# Designing a minibinder against thioredoxin-dependent peroxiredoxin

The target is thioredoxin-dependent peroxiredoxin: MTDTIQLPNQNFPATTGEVNLTEVPTEWLIVYFYPKDSTPGCTTQAVGFSCLKDQFDALQTTIIGVSRDSVKAHQNFTEKQALTINLISDKEEVLCKHFDVIKEKNMYGKKVMGIERSTFIFHNGKLVKEYRKVKAAGHAEQVLEDLKALQA

The starting minibinder: GPSPLSEERRRRLRARIERLEERARRVIAEARRRGDLRRARRIEEELDQVEDMRDETSPAEETEAELARQVDYLERLLQ

Predicted structure:
């Protein structure tokens, strides 16, 4: 049993309005972290979740993405890719630090700090599954299948 | 905006990166078939890092110098 990450009770700016993760209207919540809008892996991941949105809705699940991009960048990304999920702008790294997703990365032979692609599944506000070092390809589909198993 | 010559050079570097990544995947598969699992894991981990770092900079922000560094890194990885 993982030691739990508790959802912070505060508002975060997002593509549409503000989001408090403790107040999502569904039993299940998926929060995922990605490095940067409009990059290849991040686009694959966001489009994947958006394409499956109806299936996640049928499973009473909200999906929220998190990056350090501005709200305006999120709005542009959403429009260009026709995304159907909301995206939190975590410029102050409040969520990133709370979820411990800022990690050392190898940038062409030198070390930098950045967001490690990660996904967290909550049920009624309690963490039930955690993915770290996520590869974007096929991830949304894998999460959907794992969610079905968790709900079975 | 960037010159037509600069854009062409960036396009060629991106194409070379793509071919090098494809070659890396073939080298991984061959190493696995031979049972050289240490080599396969090493190349796979390095390739994952390179691909992940591409998600740190949008294509519009990539410079020729950054792209050339990627080529050089991938070529050394496959030596």
């Amino acid at each position: 049993m993982t030691d739990t990450i508790q959802l912070p009770n505060q508002n975060f700016p997002a593509t549409t309005g503000e989001v408090n993760l403790t107040e999502v209207p569904t039993e299940w919540l998926i929060v995922y972290f990605y490095p940067k809008d409009s990059t290849p892996g991040c686009t694959t991941q966001a489009v994947g979740f958006s394409c499956l949105k109806d299936q996640f809705d049928a499973l009473q699940t909200t999906i929220i993405g998190v990056s350090r991009d501005s709200v305006k960048a999120h709005q542009n990304f959403t429009e260009k890719q026709a995304l159907t999920i909301n995206l939190i702008s975590d410029k102050e790294e409040v969520l990133c630090k709370h979820f411990d997703v800022i990690k050392e990365k190898n940038m062409y032979g030198k070390k930098v700090m950045g967001i490690e692609r990660s996904t967290f599944i909550f049920h009624n506000g309690k963490l039930v599954k955690e993915y770290r070092k996520v590869k974007a390809a096929g991830h949304a589909e894998q999460v959907l299948e794992d969610l079905k198993a968790l709900q079975a | 905006g960037p010159s037509p010559l600069s854009e062409e050079r960036r396009r060629r570097l991106r194409a070379r990166i793509e071919r090098l990544e494809e070659r890396a995947r073939r080298v991984i598969a061959e190493a696995r078939r031979r049972g050289d699992l240490r080599r396969a894991r090493r190349i796979e981990e390095e390739l994952d890092q390179v691909e992940d770092m591409r998600d740190e900079t949008s294509p519009a922000e990539e410079t020729e110098a950054e792209l050339a560094r990627q080529v050089d890194y991938l070529e050394r990885l496959l030596q």

All structures and binding changes described here are computed predictions, not experimental observations.

## The binder's loop and neighboring helix 2

Round 1. Binder Thr57, in the loop after helix 2, only grazes target Lys36 and Thr39. What does the replacement T57N do?

Result: It is predicted to impair binding, so the starting design remains the parent sequence, on which the next replacement is made. The variant cannot be placed reliably on the target, and threonine's faint contacts do not explain why.

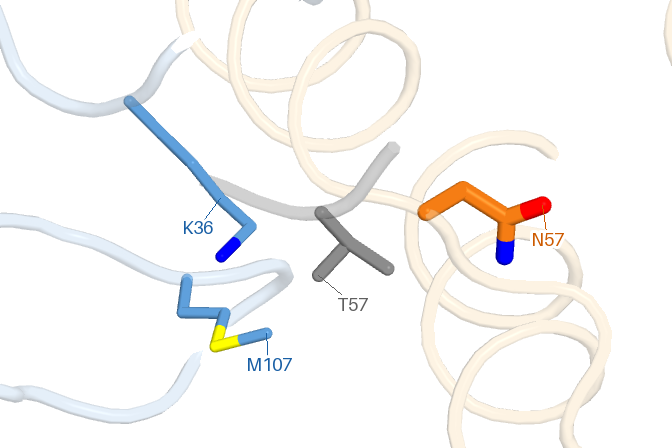
T57N overlaid on the parent's pose near target Lys36 and Met107, with the old side chain gray, the new one orange and target residues blue. Only one of the repeated predictions is pictured each time, with dashes for its possible hydrogen bonds; the text counts only contacts that most of the models share.

Round 2. Binder Asp52, on helix 2, has no consistent partner on the target. Does lengthening it with D52E matter?

Result: The modelled interaction is essentially unchanged, and the parent sequence stays. Glutamate keeps the charge and likewise finds no lasting contact.

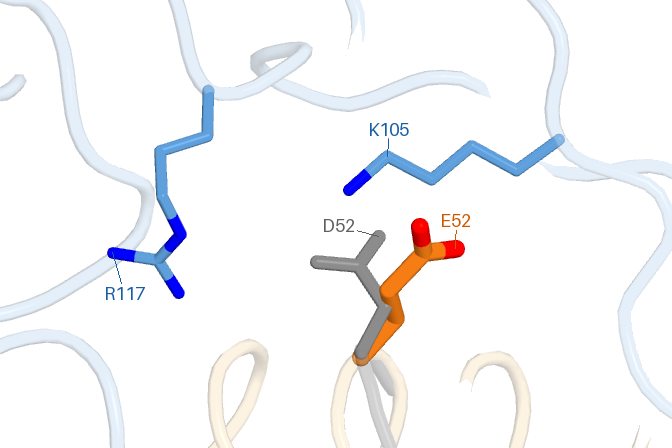
D52E with target Lys105 and Arg117.

Round 3. In the binder's loop, Glu61 brushes target Lys36. How does E61S fare?

Result: The modelled interaction gets weaker, and Glu61 is kept. No dependable binding position emerges for the variant, perhaps because serine gives up an attraction to the positive lysine.

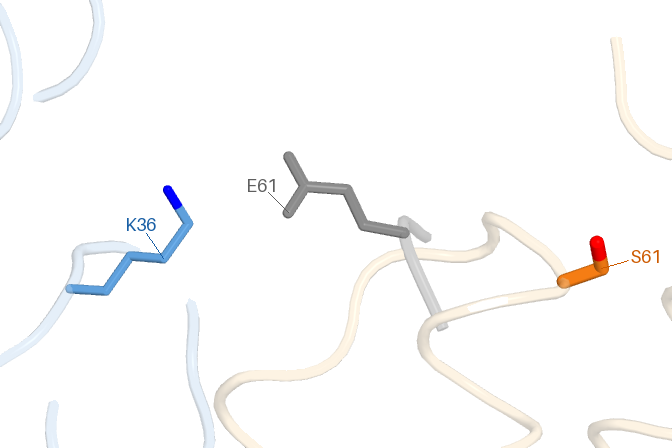
E61S overlaid on the parent's pose beside target Lys36.

Round 4. Binder Ser58, also in the loop, lightly touches target Lys36, Ser38 and Thr39. What follows from S58D?

Result: Predicted binding stays about level, so the replacement is set aside. Aspartate only skims target Lys36 and Thr39, apparently too loosely for its charge to count.

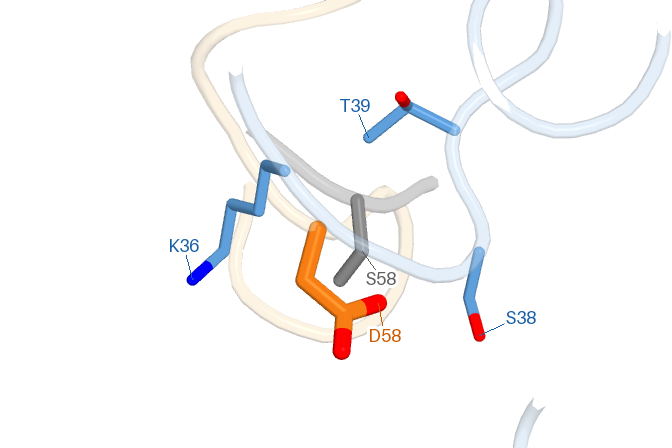
S58D with target Lys36, Ser38 and Thr39.

## Helix 2 and target residues Asn106 to Tyr108

Round 5. Binder Gln49 lies against target Asn106 and hydrogen-bonds to its backbone. What happens with Q49A?

Result: The replacement is predicted to improve binding and enters the parent sequence. Ala49 loses the hydrogen bond but still rests on target Asn106. Binder Glu46 gains a hydrogen bond to that asparagine, binder Val50 meets target Tyr108, and binder Asp55 bonds backbone to backbone with target Gly41. Meanwhile, binder Met53 and Asp55 lose contacts with target Tyr108 and Thr39, respectively. The small, helix-favoring alanine may let helix 2 settle more comfortably.

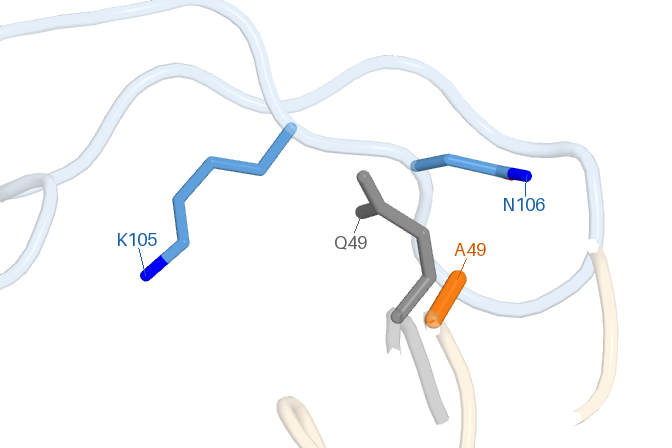
Q49A with target Lys105 and Asn106.

Round 6. Binder Val50 now rests against target Tyr108. What is the effect of the slightly larger side chain in V50I?

Result: It is predicted to diminish binding, and the parent sequence keeps valine. Ile50 still contacts target Tyr108, as binder Met53 now does again. However, binder Glu66 loses its salt bridge to target Lys110, and binder Arg69 its hydrogen bonds to the backbone of target Met107 and Tyr108. In these surroundings, the added bulk may nudge the target away from helix 3.

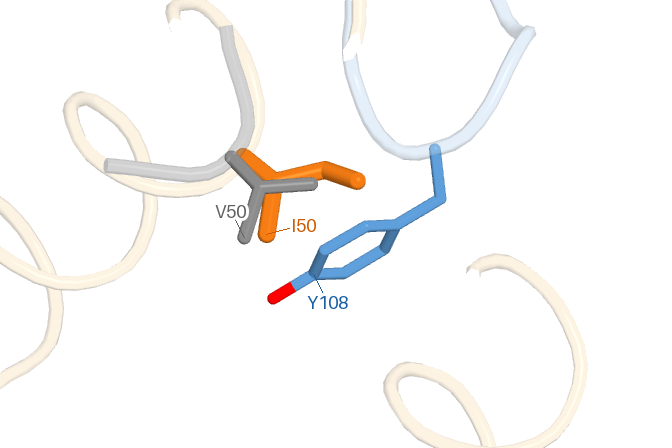
V50I beside target Tyr108.

Round 7. Binder Met53 leans on target Met107. How does M53Y change things?

Result: The modelled interaction gets stronger, and M53Y joins Q49A in the parent sequence. Tyr53 contacts both Met107 and Tyr108 of the target. Its broad ring probably covers this hydrophobic patch well enough to outweigh the loss of the salt bridge between binder Glu66 and target Lys110.

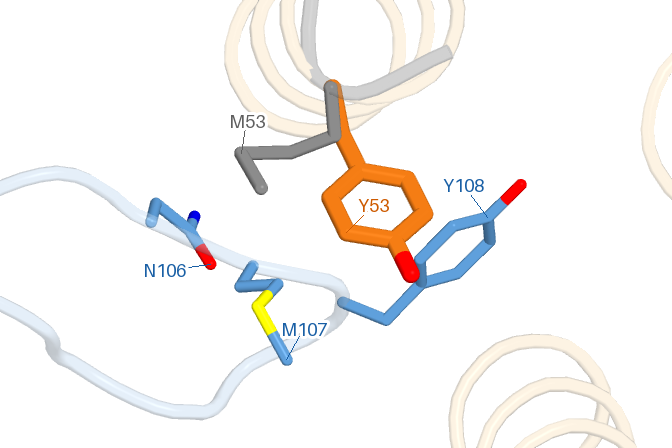
M53Y with target Asn106, Met107 and Tyr108.

## Charged side chains in and around the binder's loop

Round 8. Binder Glu56 touches target Pro35 and forms a salt bridge with target Lys105, while binder Glu66, on helix 3, grazes target Met107. What does reversing both charges with E56K+E66K do?

Result: The pair is predicted to impair binding severely and is discarded. The variant has no reliable placement. Repulsion between binder Lys56 and target Lys105 is plausible, though the two replacements cannot be separated here.

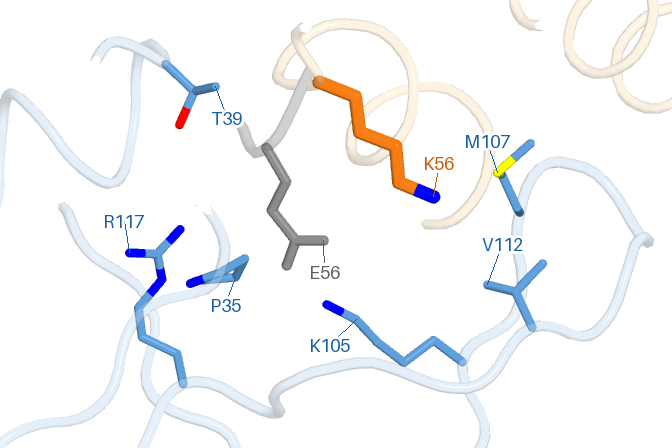
E56K overlaid on the parent's pose near target Pro35, Lys105, Met107 and Arg117.

Round 9. Binder Arg54, on helix 2, makes only glancing contact with target Pro40 and Tyr108. What comes of R54A?

Result: The modelled interaction gets much weaker, so Arg54 stays. The binder's position becomes uncertain, and the arginine's sparse contacts do not account for so large an effect.

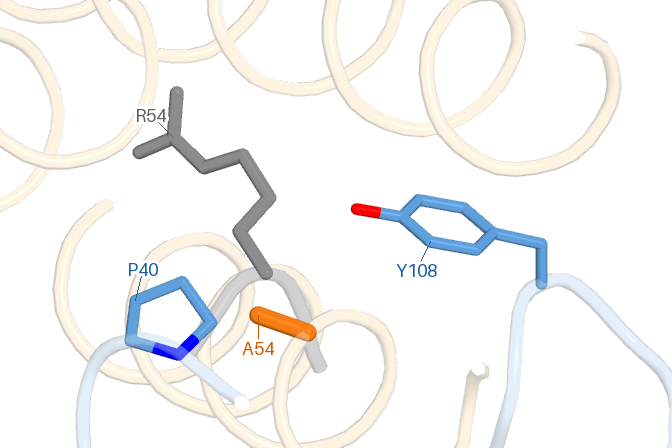
R54A with target Pro40 and Tyr108.

Round 10. In the current parent sequence, binder Glu61 forms a salt bridge with target Lys36. How does E61S fare in this setting?

Result: It is predicted to diminish binding sharply and is again dropped. No convincing complex emerges. Serine cannot form the salt bridge, which may explain why the penalty exceeds that in round 3.

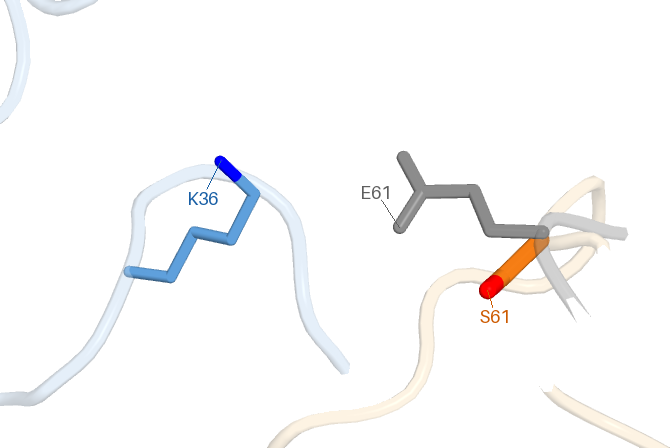
E61S beside target Lys36.

Round 11. Binder Glu56, at the end of helix 2, sits against target Pro35 and pairs with target Lys105. What if E56M makes it nonpolar?

Result: The modelled interaction becomes far weaker, and glutamate is retained. Met56 lies against target Lys105 and Val112 without a salt bridge. Binder Asp52 switches from target Lys135 to Lys105, binder Asp55 loses its backbone bond to target Gly41, and binder Arg69 gains contact with target Tyr108. Hydrophobic contact seems a poor substitute for the charge pair.

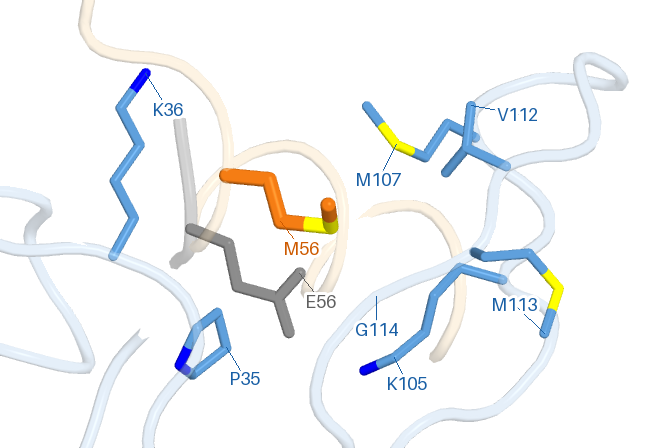
E56M with target residues including Pro35, Lys105 and Val112.

Round 12. Binder Glu56 still has target Pro35 and Lys105 as partners. What about E56Q, which keeps its shape but is neutral?

Result: This is predicted to impair binding, though less than methionine, and the parent sequence stands. Gln56 touches target Pro35 and Met107 and hydrogen-bonds to the backbone of target Ile115. Binder Asp52 again leaves target Lys135 for Lys105, and binder Asp55 rearranges against target Thr39 and Gly41. Together, the variants suggest that position 56 needs a negative charge, with polarity only a partial substitute.

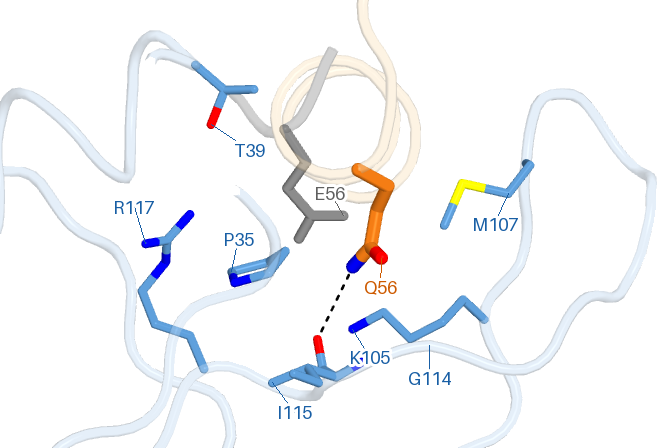
E56Q with target residues including Pro35, Lys105, Met107 and Ile115.

## Helices 2 and 3 around target Tyr108

Round 13. Binder Val50 contacts target Tyr108, and binder Ser58 skims target Thr39. What does V50I+S58D do?

Result: The combination is predicted to boost binding, and both replacements enter the parent sequence. Ile50 and Asp58 keep their predecessors' contacts, while binder Glu66 regains its salt bridge to target Lys110. Neither helped alone in earlier parents, so neither can take the credit. Binder Tyr53, absent in those rounds, may alter how isoleucine fits, or the two replacements may cooperate.

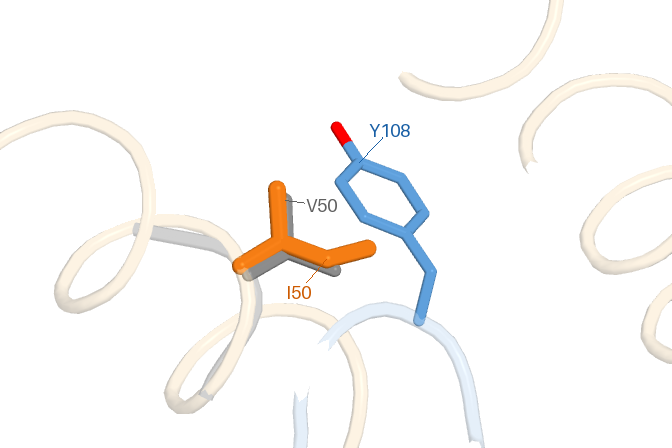
V50I, one of this round's replacements, beside target Tyr108.

Round 14. Binder Glu46 hydrogen-bonds to target Asn106, and binder Tyr73, on helix 3, covers target Tyr108 and Gly109. How does E46G+Y73Q turn out?

Result: The modelled interaction gets much weaker, and neither replacement is kept. The binder shifts, with its Gly46 backbone bonding to target Tyr108 and its Gln73 touching the same residue. Binder Asp52 and Asp55 find new contacts, but binder Glu21, Ala49 and Asp52 lose their links to target Tyr108, Asn106 and Lys135, respectively. Glycine may loosen helix 2, the missing ring may weaken the packing, or both.

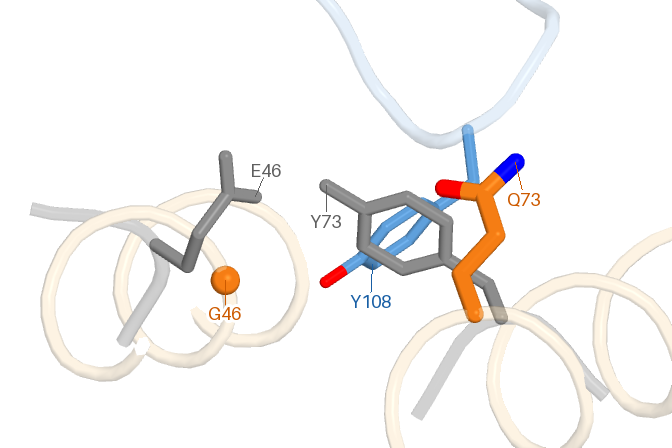
E46G+Y73Q near target Tyr108, with the parent binder overlaid on the new pose.

Round 15. On helix 3, binder Glu66 pairs with target Lys110, and binder Leu74 nestles against target Tyr108. What is the effect of E66I+L74K?

Result: The pair is predicted to impair binding greatly and is left out. The variant cannot be positioned with confidence. Isoleucine cannot keep the salt bridge, and lysine puts a charge into a hydrophobic contact, so either could be responsible.

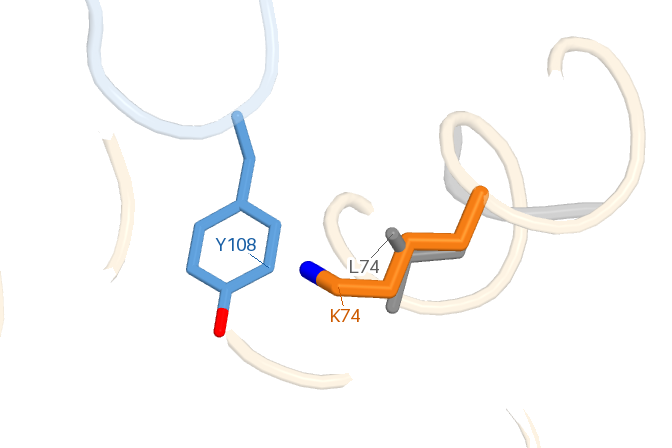
L74K overlaid on the parent's pose beside target Tyr108.

Round 16. Binder Tyr73 lies across target Tyr108 and Gly109. Does removing its hydroxyl with Y73F make a difference?

Result: Predicted binding is about the same, and the parent sequence keeps tyrosine. Phe73 contacts the same target residues, suggesting that the ring matters more than the hydroxyl.

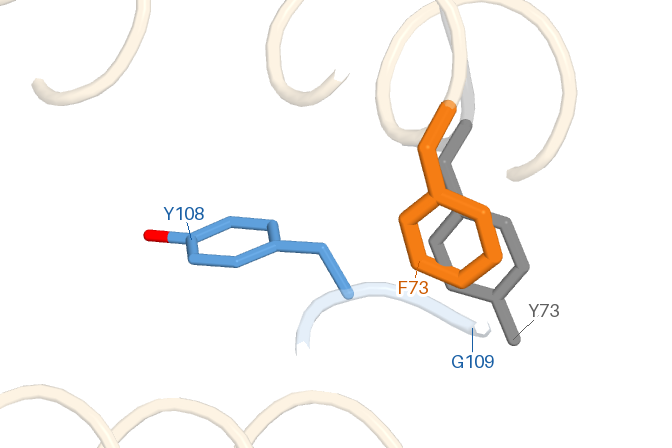
Y73F with target Tyr108 and Gly109.

## The interface as a whole

The best design carries Q49A+V50I+M53Y+S58D. Its interface is modelled with confidence, and its predicted binding is far stronger than that of the starting design.

Its sequence: GPSPLSEERRRRLRARIERLEERARRVIAEARRRGDLRRARRIEEELDAIEDYRDETDPAEETEAELARQVDYLERLLQ

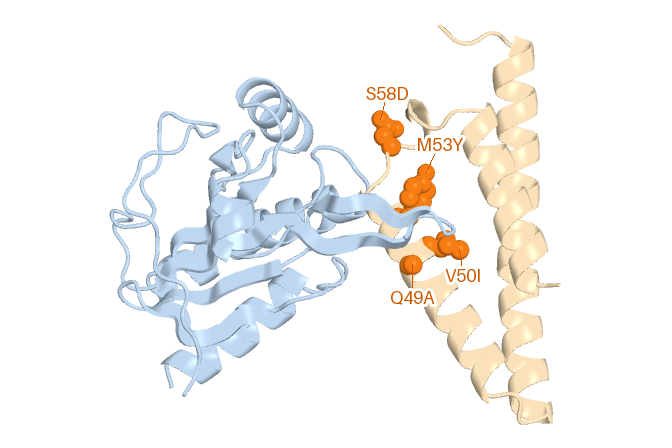
The whole final complex, with the target pale blue, the binder pale orange and the side chains that differ from the start as orange spheres.

The predictions favor a binder that surrounds target Tyr108 with nonpolar and aromatic side chains. Binder Ile17, Ile50, Tyr53, Tyr73 and Leu74 do this alongside Gln70, while binder Glu21 and Arg54 supply hydrogen bonds. On the binder, tyrosine is preferred to methionine at 53, either tyrosine or phenylalanine serves at 73, and the value of isoleucine at 50 depends on the rest of the sequence. Opposite target Asn106, the favored binder arrangement is a small Ala49 with a hydrogen-bonding Glu46.

Around this core, the predictions favor acidic side chains facing the target's lysines: binder Glu56 for Lys105, Glu61 for Lys36, Glu66 for Lys110, and Asp48 and Asp52 for Lys135. Binder Asp55 adds hydrogen bonds to target Thr39 and Gly41, and binder Arg69 to the backbone of target Met107 and Tyr108.

The predictions argue against neutralizing binder Glu56 or Glu61, trimming Arg54 to alanine, or placing asparagine at 57. E56K+E66K, E46G+Y73Q and E66I+L74K are also strongly disfavored, although that evidence applies to each pair as a whole.